Q: What surface does the binder cover? The target is a ribbon-helix-helix CopG domain-containing protein from Halobacteria: MTLTFEVSDRLYEAAQEWADRRLEEIDEAMETKVEQALLEIEHLVSQSHDVAFEVDGREIRYDPTAELAALLRRQAEESGLDESTVLKMHVDLYANTFLDEVTDEQKPPGTPSE
The starting design is a 68-residue minibinder: QSLEELIRLIRILEPYKKMYRMLEEDPEEFADDYDVDPAYKLVYSQIEIAMDKIESFLEEIEEEEEEQ

Predicted complex (target, then binder):
Amino acid sequence: MTLTFEVSDRLYEAAQEWADRRLEEIDEAMETKVEQALLEIEHLVSQSHDVAFEVDGREIRYDPTAELAALLRRQAEESGLDESTVLKMHVDLYANTFLDEVTDEQKPPGTPSE
Amino acid sequence: QSLEELIRLIRILEPYKKMYRMLEEDPEEFADDYDVDPAYKLVYSQIEIAMDKIESFLEEIEEEEEEQ
């Protein structure tokens, strides 16, 4: 099951600011912020240590684990929304809550630790 | 090991507690994009799942102590 949603304006703007400060492409900043949010919701119901998703501009495509897909399906049925909208709300809530904290954590891609 | 598991469960819960408090303190920032009522239901459901994990772990510890 592939879920697709557009990143909110607030998350996109935060990713732009983060990308500008680090001299990175917007796509890299988006991947970092979305990855953190997706891992958080996956850890609630599954044992995944990473998430695989695609970023195309503001569009995110993600294949959740079976555990998360079942949770999203149940929440979508209870709320009258579809699974993609439920997932988008989780990501947006996470981003709105943790924008400043996420920006303070520096993990540049491909930098070896020593 | 029991301490490490408890810390992991608390770390799963913390983001959802902050999300719930964010909705309580500033719902209008989120309401520009969504209806706030479904957002409260989603976060409450997440907190219940995380709390059930913590309660189950604590019940296991409590049962071990009482039966010894």

A: A largely helical face, including target Glu40, Leu44 and the stretch from Met89 to Phe98. The binder's first and third helices flank Leu44, while its second helix and the following loop lie against Met89, Asp92 and Leu93. All structures and outcomes here are computed, with no experimental check.

Q: What do Y16H, L23V, F30M and I49Q do to the starting binder?

A: The calculation strongly disfavors them, and finds no reliable pose. The original side chains rest against target Leu44, Leu71, Met89 and Leu93, so smaller or more polar replacements may weaken hydrophobic packing.

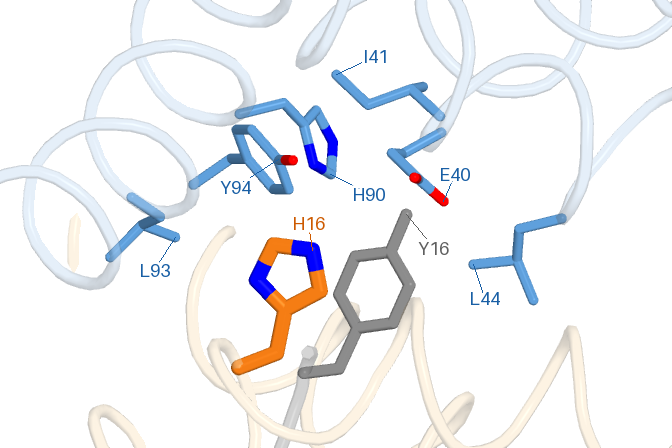
Y16H near target Glu40, Leu44 and His90, with the old side chain gray, the new one orange and target residues blue. The close-ups each come from a single predicted structure, whose polar contacts are dashed; the text counts only contacts that most of the models share.

Q: And P15T with D26Y?

A: This mutant is predicted to be highly advantageous and becomes the current lead. In the first helix, position 15 trades target Glu40 and Phe98 for Tyr94, and binder Glu5 and Arg8 gain contact with target His43. Loop position 26 has no lasting contact either way. Removing proline may let the helix settle differently, though neither mutation is isolated.

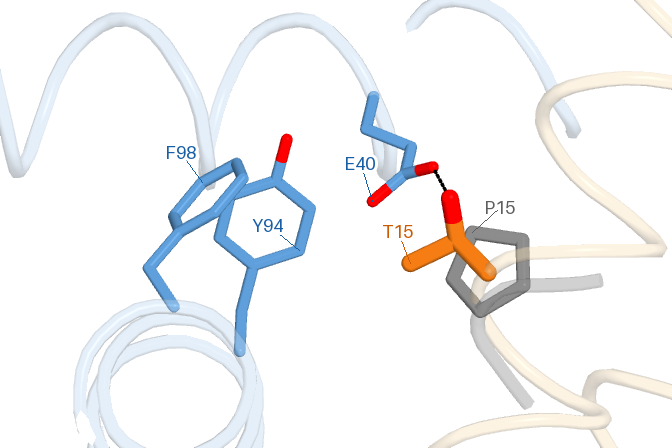
P15T with target Glu40, Tyr94 and Phe98.

Q: What about F30Y and D32K in the second helix?

A: They are predicted to be harmful. Binder Phe30 lies against target Leu93, Asn96 and Thr97, whereas tyrosine keeps only Asn96. Position 32 goes from marginal contact to none that persists. Lost packing may contribute.

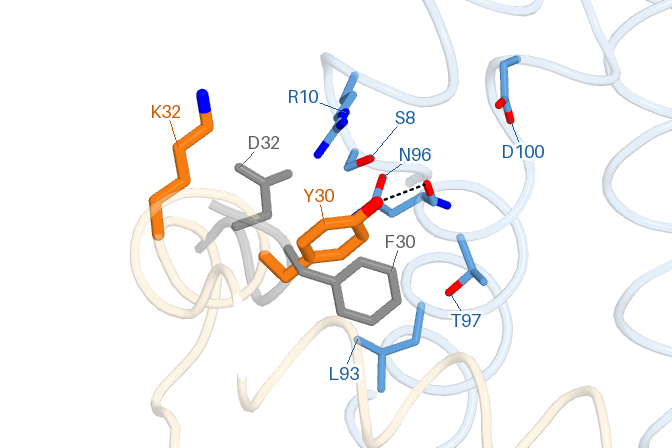
F30Y and D32K near target Arg10, Leu93 and Asn96.

Q: How does the current lead take E29Y and F30R?

A: The pair is predicted to be very damaging, leaving no dependable pose. Binder Glu29 had a backbone hydrogen bond to target Arg10. Arginine at 30 brings positive charge toward that residue and hydrophobic Leu93, plausibly a poor match.

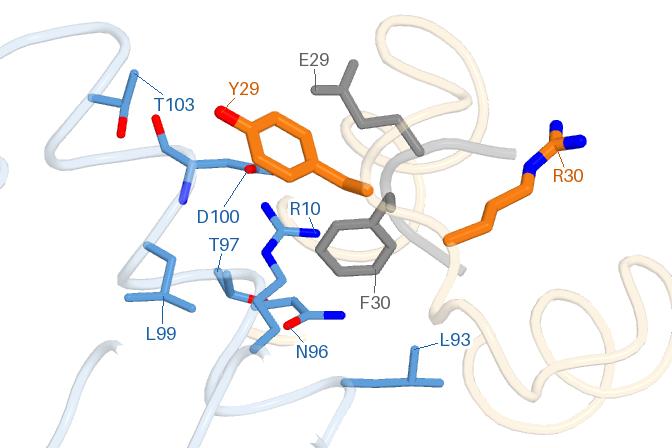
E29Y and F30R, superimposed on the current lead, near target Arg10, Leu93 and Asn96.

Q: E5A and Y16F, in the first helix?

A: Both together are strongly disfavored by the calculation, and placement becomes uncertain. Alanine cannot reproduce binder Glu5's hydrogen bond to target His43. Binder Tyr16 only grazes the target, so its contacts say little about losing the hydroxyl.

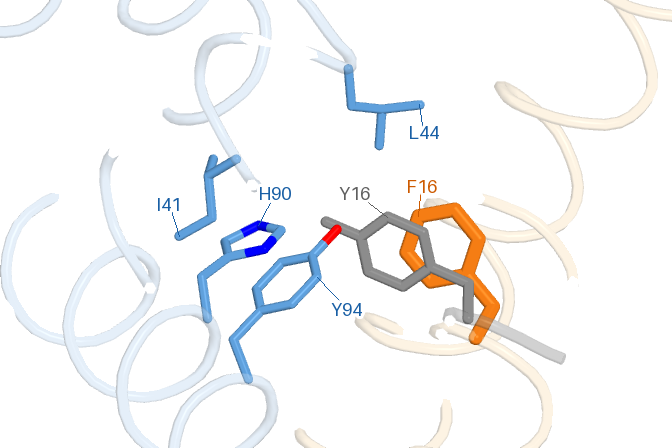
Y16F near target Ile41, Leu44, His90 and Tyr94.

Q: What happens with K18R, F30H, P38I and Q46M?

A: They are predicted to be tolerated, with about the same result, so the current lead stays. Binder Arg18 preserves the salt bridge to target Glu101, while His30 loses most packing. In the third helix, Ile38 reaches target Ser79, Leu81 and Met89, and Met46 swaps a hydrogen bond to target Gln75 for contact with Leu71. Gains and losses may cancel.

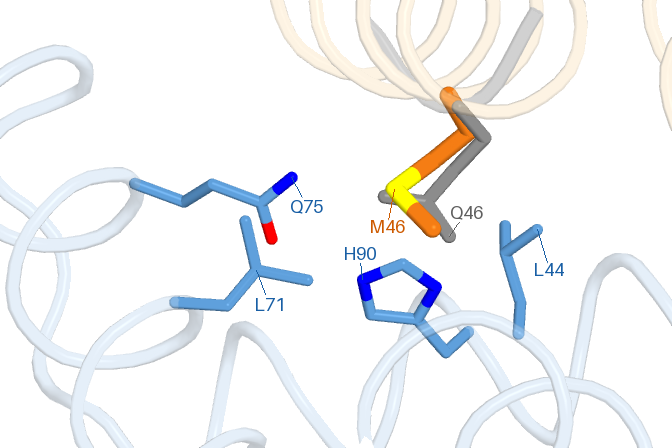
Q46M among target Leu44, Leu71, Gln75 and His90.

Q: Suppose the mutations are E5Y, R8Q, L9Q and S45Y.

A: That mutant is predicted to be severely harmful and has no trustworthy pose. It replaces binder Glu5 and Arg8, which engage target His43, a possible cause. Binder Leu9 and Ser45 had only glancing contacts.

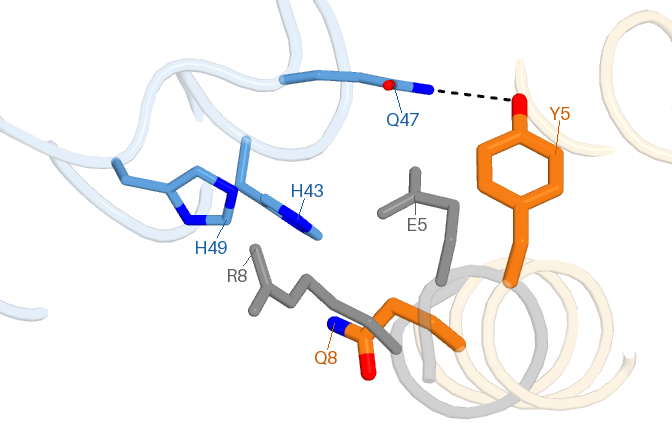
R8Q and E5Y near target His43, Gln47 and His49.

Q: And R8M with L42Q?

A: The calculation heavily disfavors them and cannot place the binder confidently. Besides the change beside target His43, a polar amide replaces the third-helix leucine that sits against target Met89 and His90. Either could matter.

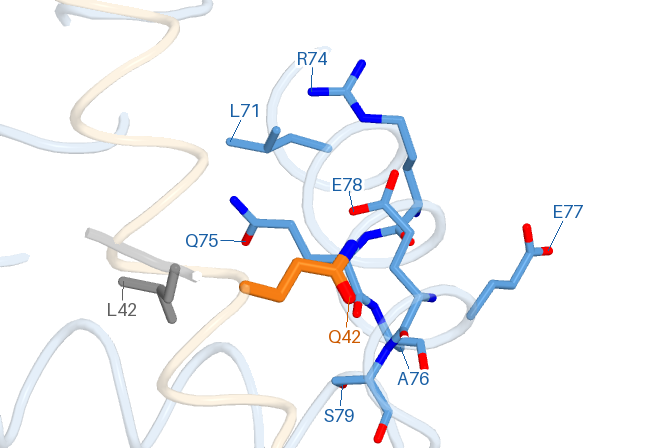
L42Q, superimposed on the current lead, near target Leu71, Gln75 and Glu78.

Q: How do T15I, K18R, F30Y and K53Q fare?

A: They are predicted to be very damaging, with no convincing pose. The original residues contact target Tyr94, Glu101, Leu93 and Leu44, respectively. Changes are spread over all three helices, and the contacts identify no culprit.

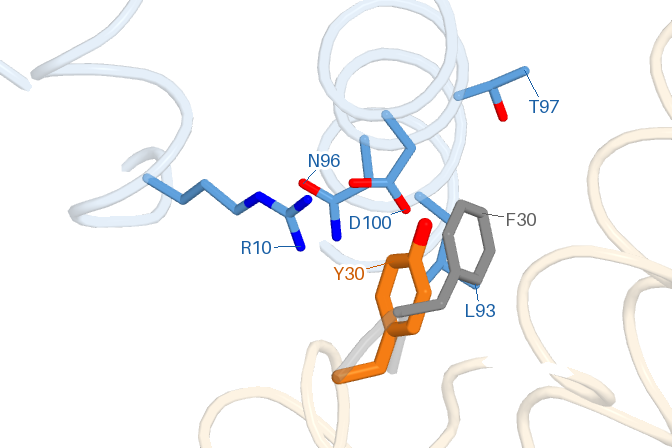
F30Y, superimposed on the current lead, near target Leu93, Asn96 and Thr97.

Q: What of R8Q and Q46R?

A: The prediction is that they are harmful. Binder Arg46 forms a salt bridge with target Glu40 and hydrogen bonds to His90, but the pose shifts. Binder Gln8 and Glu5 lose target His43, and Thr15 loses Tyr94. The new bonds may come at the expense of the first helix's fit.

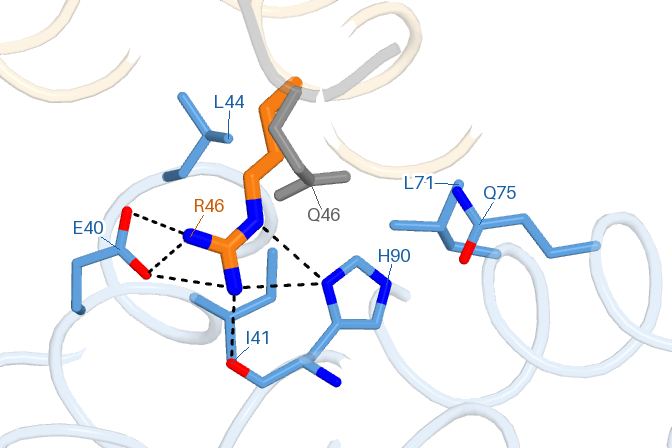
Q46R among target Glu40, Leu44, Gln75 and His90.

Q: L9I, S45R, Q46T and A50L?

A: This set is disfavored by the calculation. Binder Arg45 pairs with target Glu78, Thr46 keeps the hydrogen bond to Gln75, and Leu50 meets Leu44. Yet Ile9 has no stable contact, and the first helix loses links to target His43, Leu44 and Glu101, which may outweigh those gains.

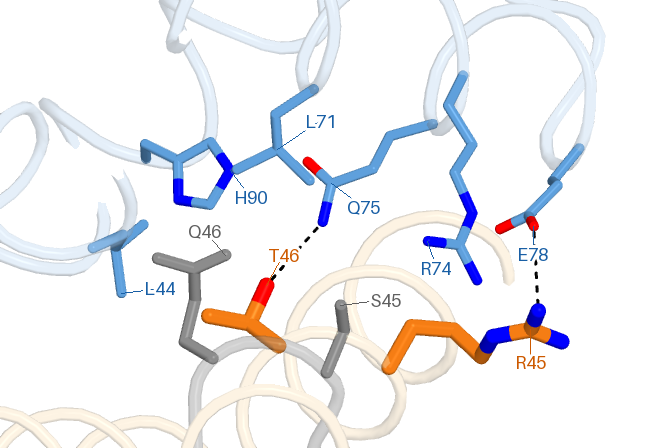
Q46T and S45R near target Gln75, Glu78 and His90.

Q: What about E5D, Y16M, K18R and L42I?

A: They are predicted to be highly damaging, and no clear pose emerges. Shortening binder Glu5 could put target His43 out of reach, and isoleucine's branching could fit target Met89 and His90 less well than leucine does. Neither idea is tested alone.

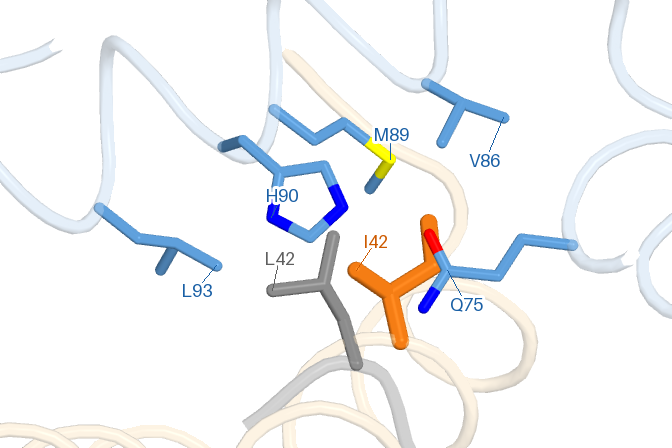
L42I near target Gln75, Met89 and His90.

Q: And Q1S, I12M, P38I and F57T?

A: The calculation disfavors this mutant. Position 12 keeps target Leu44 but exchanges Glu40 for His43, while binder Ile38 again reaches target Leu81. Positions 1 and 57 make no lasting contact. Hydrogen bonds to target His43, Gln75 and Asn96 disappear, perhaps explaining the decline.

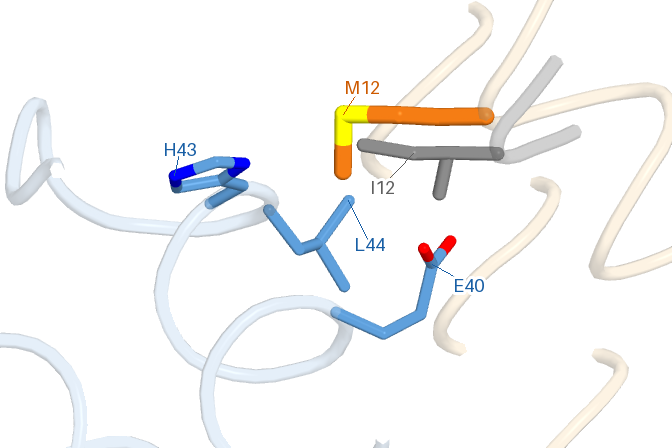
I12M beside target Glu40, His43 and Leu44.

Q: What comes of M19I, F30Y, P38I and S45D?

A: They are predicted to be helpful, and this mutant becomes the current lead. Binder Ile19 retains target Leu93, Tyr94 and Thr97, and Ile38 packs against Ser79, Leu81 and Met89, where proline merely brushed Met89. That hydrophobic gain may help, but P38I also appears in unchanged and poorer mutants. Binder Tyr30 loses some packing and Asp45 approaches the like-charged target Glu78, so the contacts explain the improvement only partly.

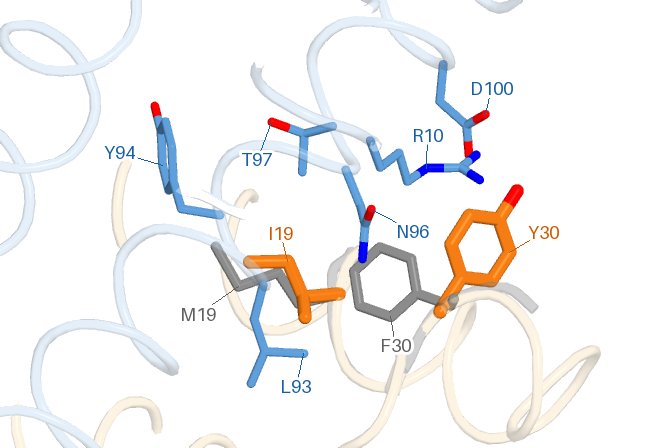
F30Y and M19I near target Leu93, Tyr94, Asn96 and Thr97.

Q: From there, what do I12V, Y16Q, I19L and V43L do?

A: They are predicted to be very harmful. Binder Val12 touches target Glu40 instead of His43 and Leu44, Gln16 has no persistent contact, and Leu19 loses Thr97. Position 43 still only skims target Leu93. The first helix seems to cover its hydrophobic partners less fully.

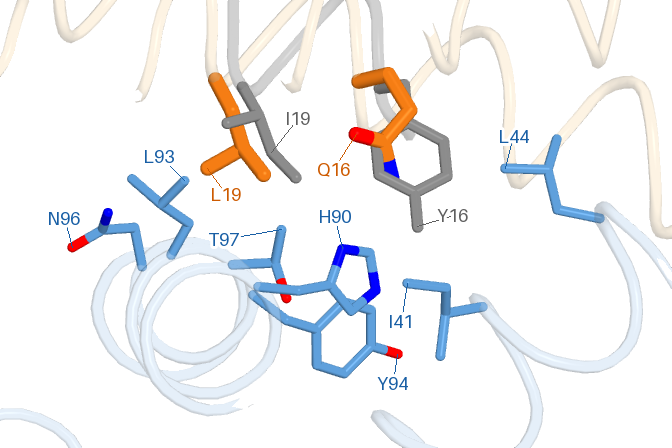
I19L and Y16Q near target Leu44, Leu93, Tyr94 and Thr97.

Q: How about R8E, Y16W, L42E and A50V?

A: This combination is strongly disfavored by the calculation, and the binder adopts a different pose. Its Trp16 lands on target Gln75, Ser79 and Leu81, while Val50 loses Leu44. Binder Glu8 cannot keep arginine's salt bridge to target Glu40, and Glu42 leaves Met89 and His90. Both acids probably suit the original site poorly.

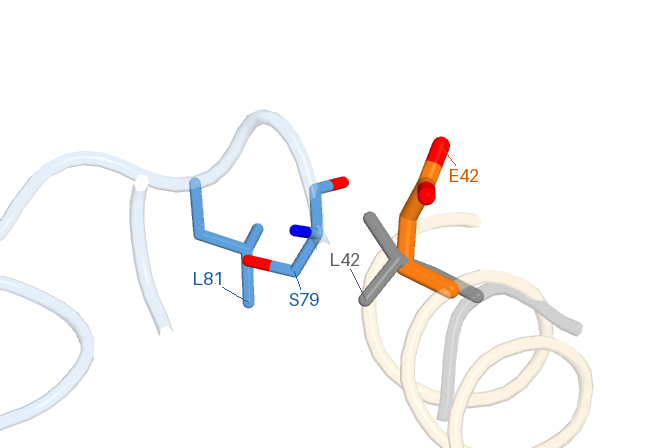
L42E beside target Ser79 and Leu81, with the two binders superimposed.

Q: And A31G, Y34F, A39M and L42Q?

A: They are predicted to be damaging. Binder Gln42 stays against target Met89 and hydrogen bonds to His90, so glutamine can fit here, and Met39 adds contact with Met89. However, Phe34 in the binder's loop lacks the hydroxyl for bonding to target Lys88 and Asp92. Glycine at 31, with no contact, may also loosen the second helix.

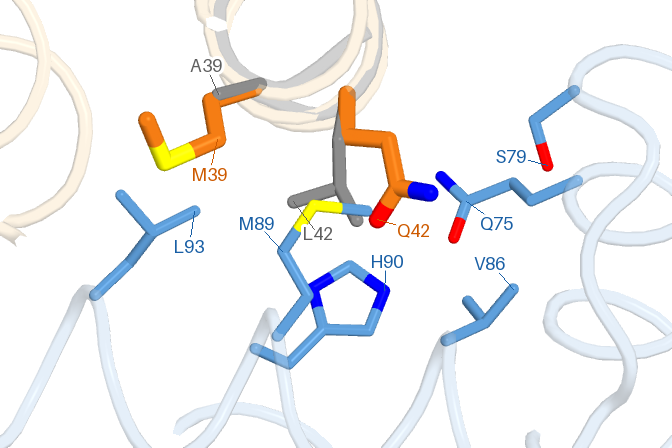
L42Q and A39M near target Met89, His90 and Leu93.

Q: What is the outcome for Y16N, I19V, Y34D and I38L?

A: The calculation disfavors them by a wide margin. Binder Val19 and Leu38 keep their partners, and Asn16 bonds to target Tyr94. Binder Asp34, though, loses tyrosine's contacts with target Lys88, Met89 and Asp92. A short acid is probably a poor substitute beside Asp92.

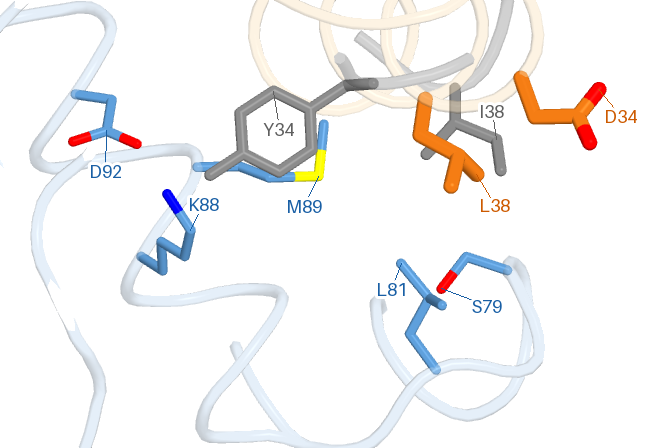
I38L and Y34D near target Leu81, Lys88, Met89 and Asp92.

Q: What about L9F, M22L, D32K and K53R?

A: These are predicted to be advantageous, giving a new current lead. Binder Phe9 reaches target His43 and Leu44, where leucine had no stable contact. Binder Arg53 hydrogen bonds to the backbone of target Leu44 and Val45 and touches Gln47, whereas lysine simply rested on Leu44. D32K removes a like charge near target Asp92, while M22L gives up target Asn96 and Asp100. Better coverage around Leu44 is a plausible reason, but no mutation earns the credit alone.

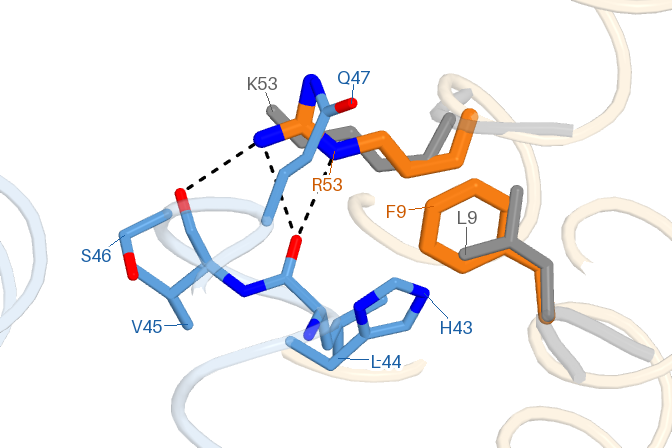
K53R and L9F near target His43, Leu44, Val45 and Gln47.

Q: Which design is best overall?

A: That last mutant, which the calculation strongly favors over the start and models with a confident interface. It carries L9F, P15T, M19I, M22L, D26Y, F30Y, D32K, P38I, S45D and K53R: QSLEELIRFIRILETYKKIYRLLEEYPEEYAKDYDVDIAYKLVYDQIEIAMDRIESFLEEIEEEEEEQ

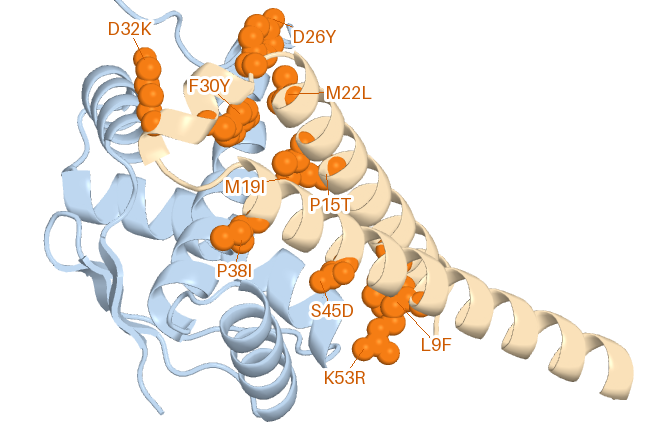
The final complex, with the target pale blue, the binder pale orange and side chains that differ from the start as orange spheres.

Q: What does this target want from a binder?

A: The predictions favor hydrophobic coverage of two areas. Binder Phe9, Ile12, Tyr16 and Ile49 surround target Leu44. Binder Ile19, Tyr30, Tyr34, Ile38 and Leu42 spread aromatic and branched side chains over target Leu81, Met89, Leu93 and Tyr94, with threonine at 15 beside Tyr94 and glutamine at 46 against His90.

At the edges, they favor long basic side chains: binder Arg8 by target Glu40 and His43, Lys41 by Glu78, and Arg53 by the backbone of Leu44 and Val45.

They argue against acids at binder positions 8, 34 and 42, arginine at 30, and shrinking Ile12. Every mutant replacing binder Glu5, Arg8, Tyr16 or Leu42 fares worse, though always alongside other mutations. An extra salt bridge does not ensure a better prediction when packing is lost elsewhere.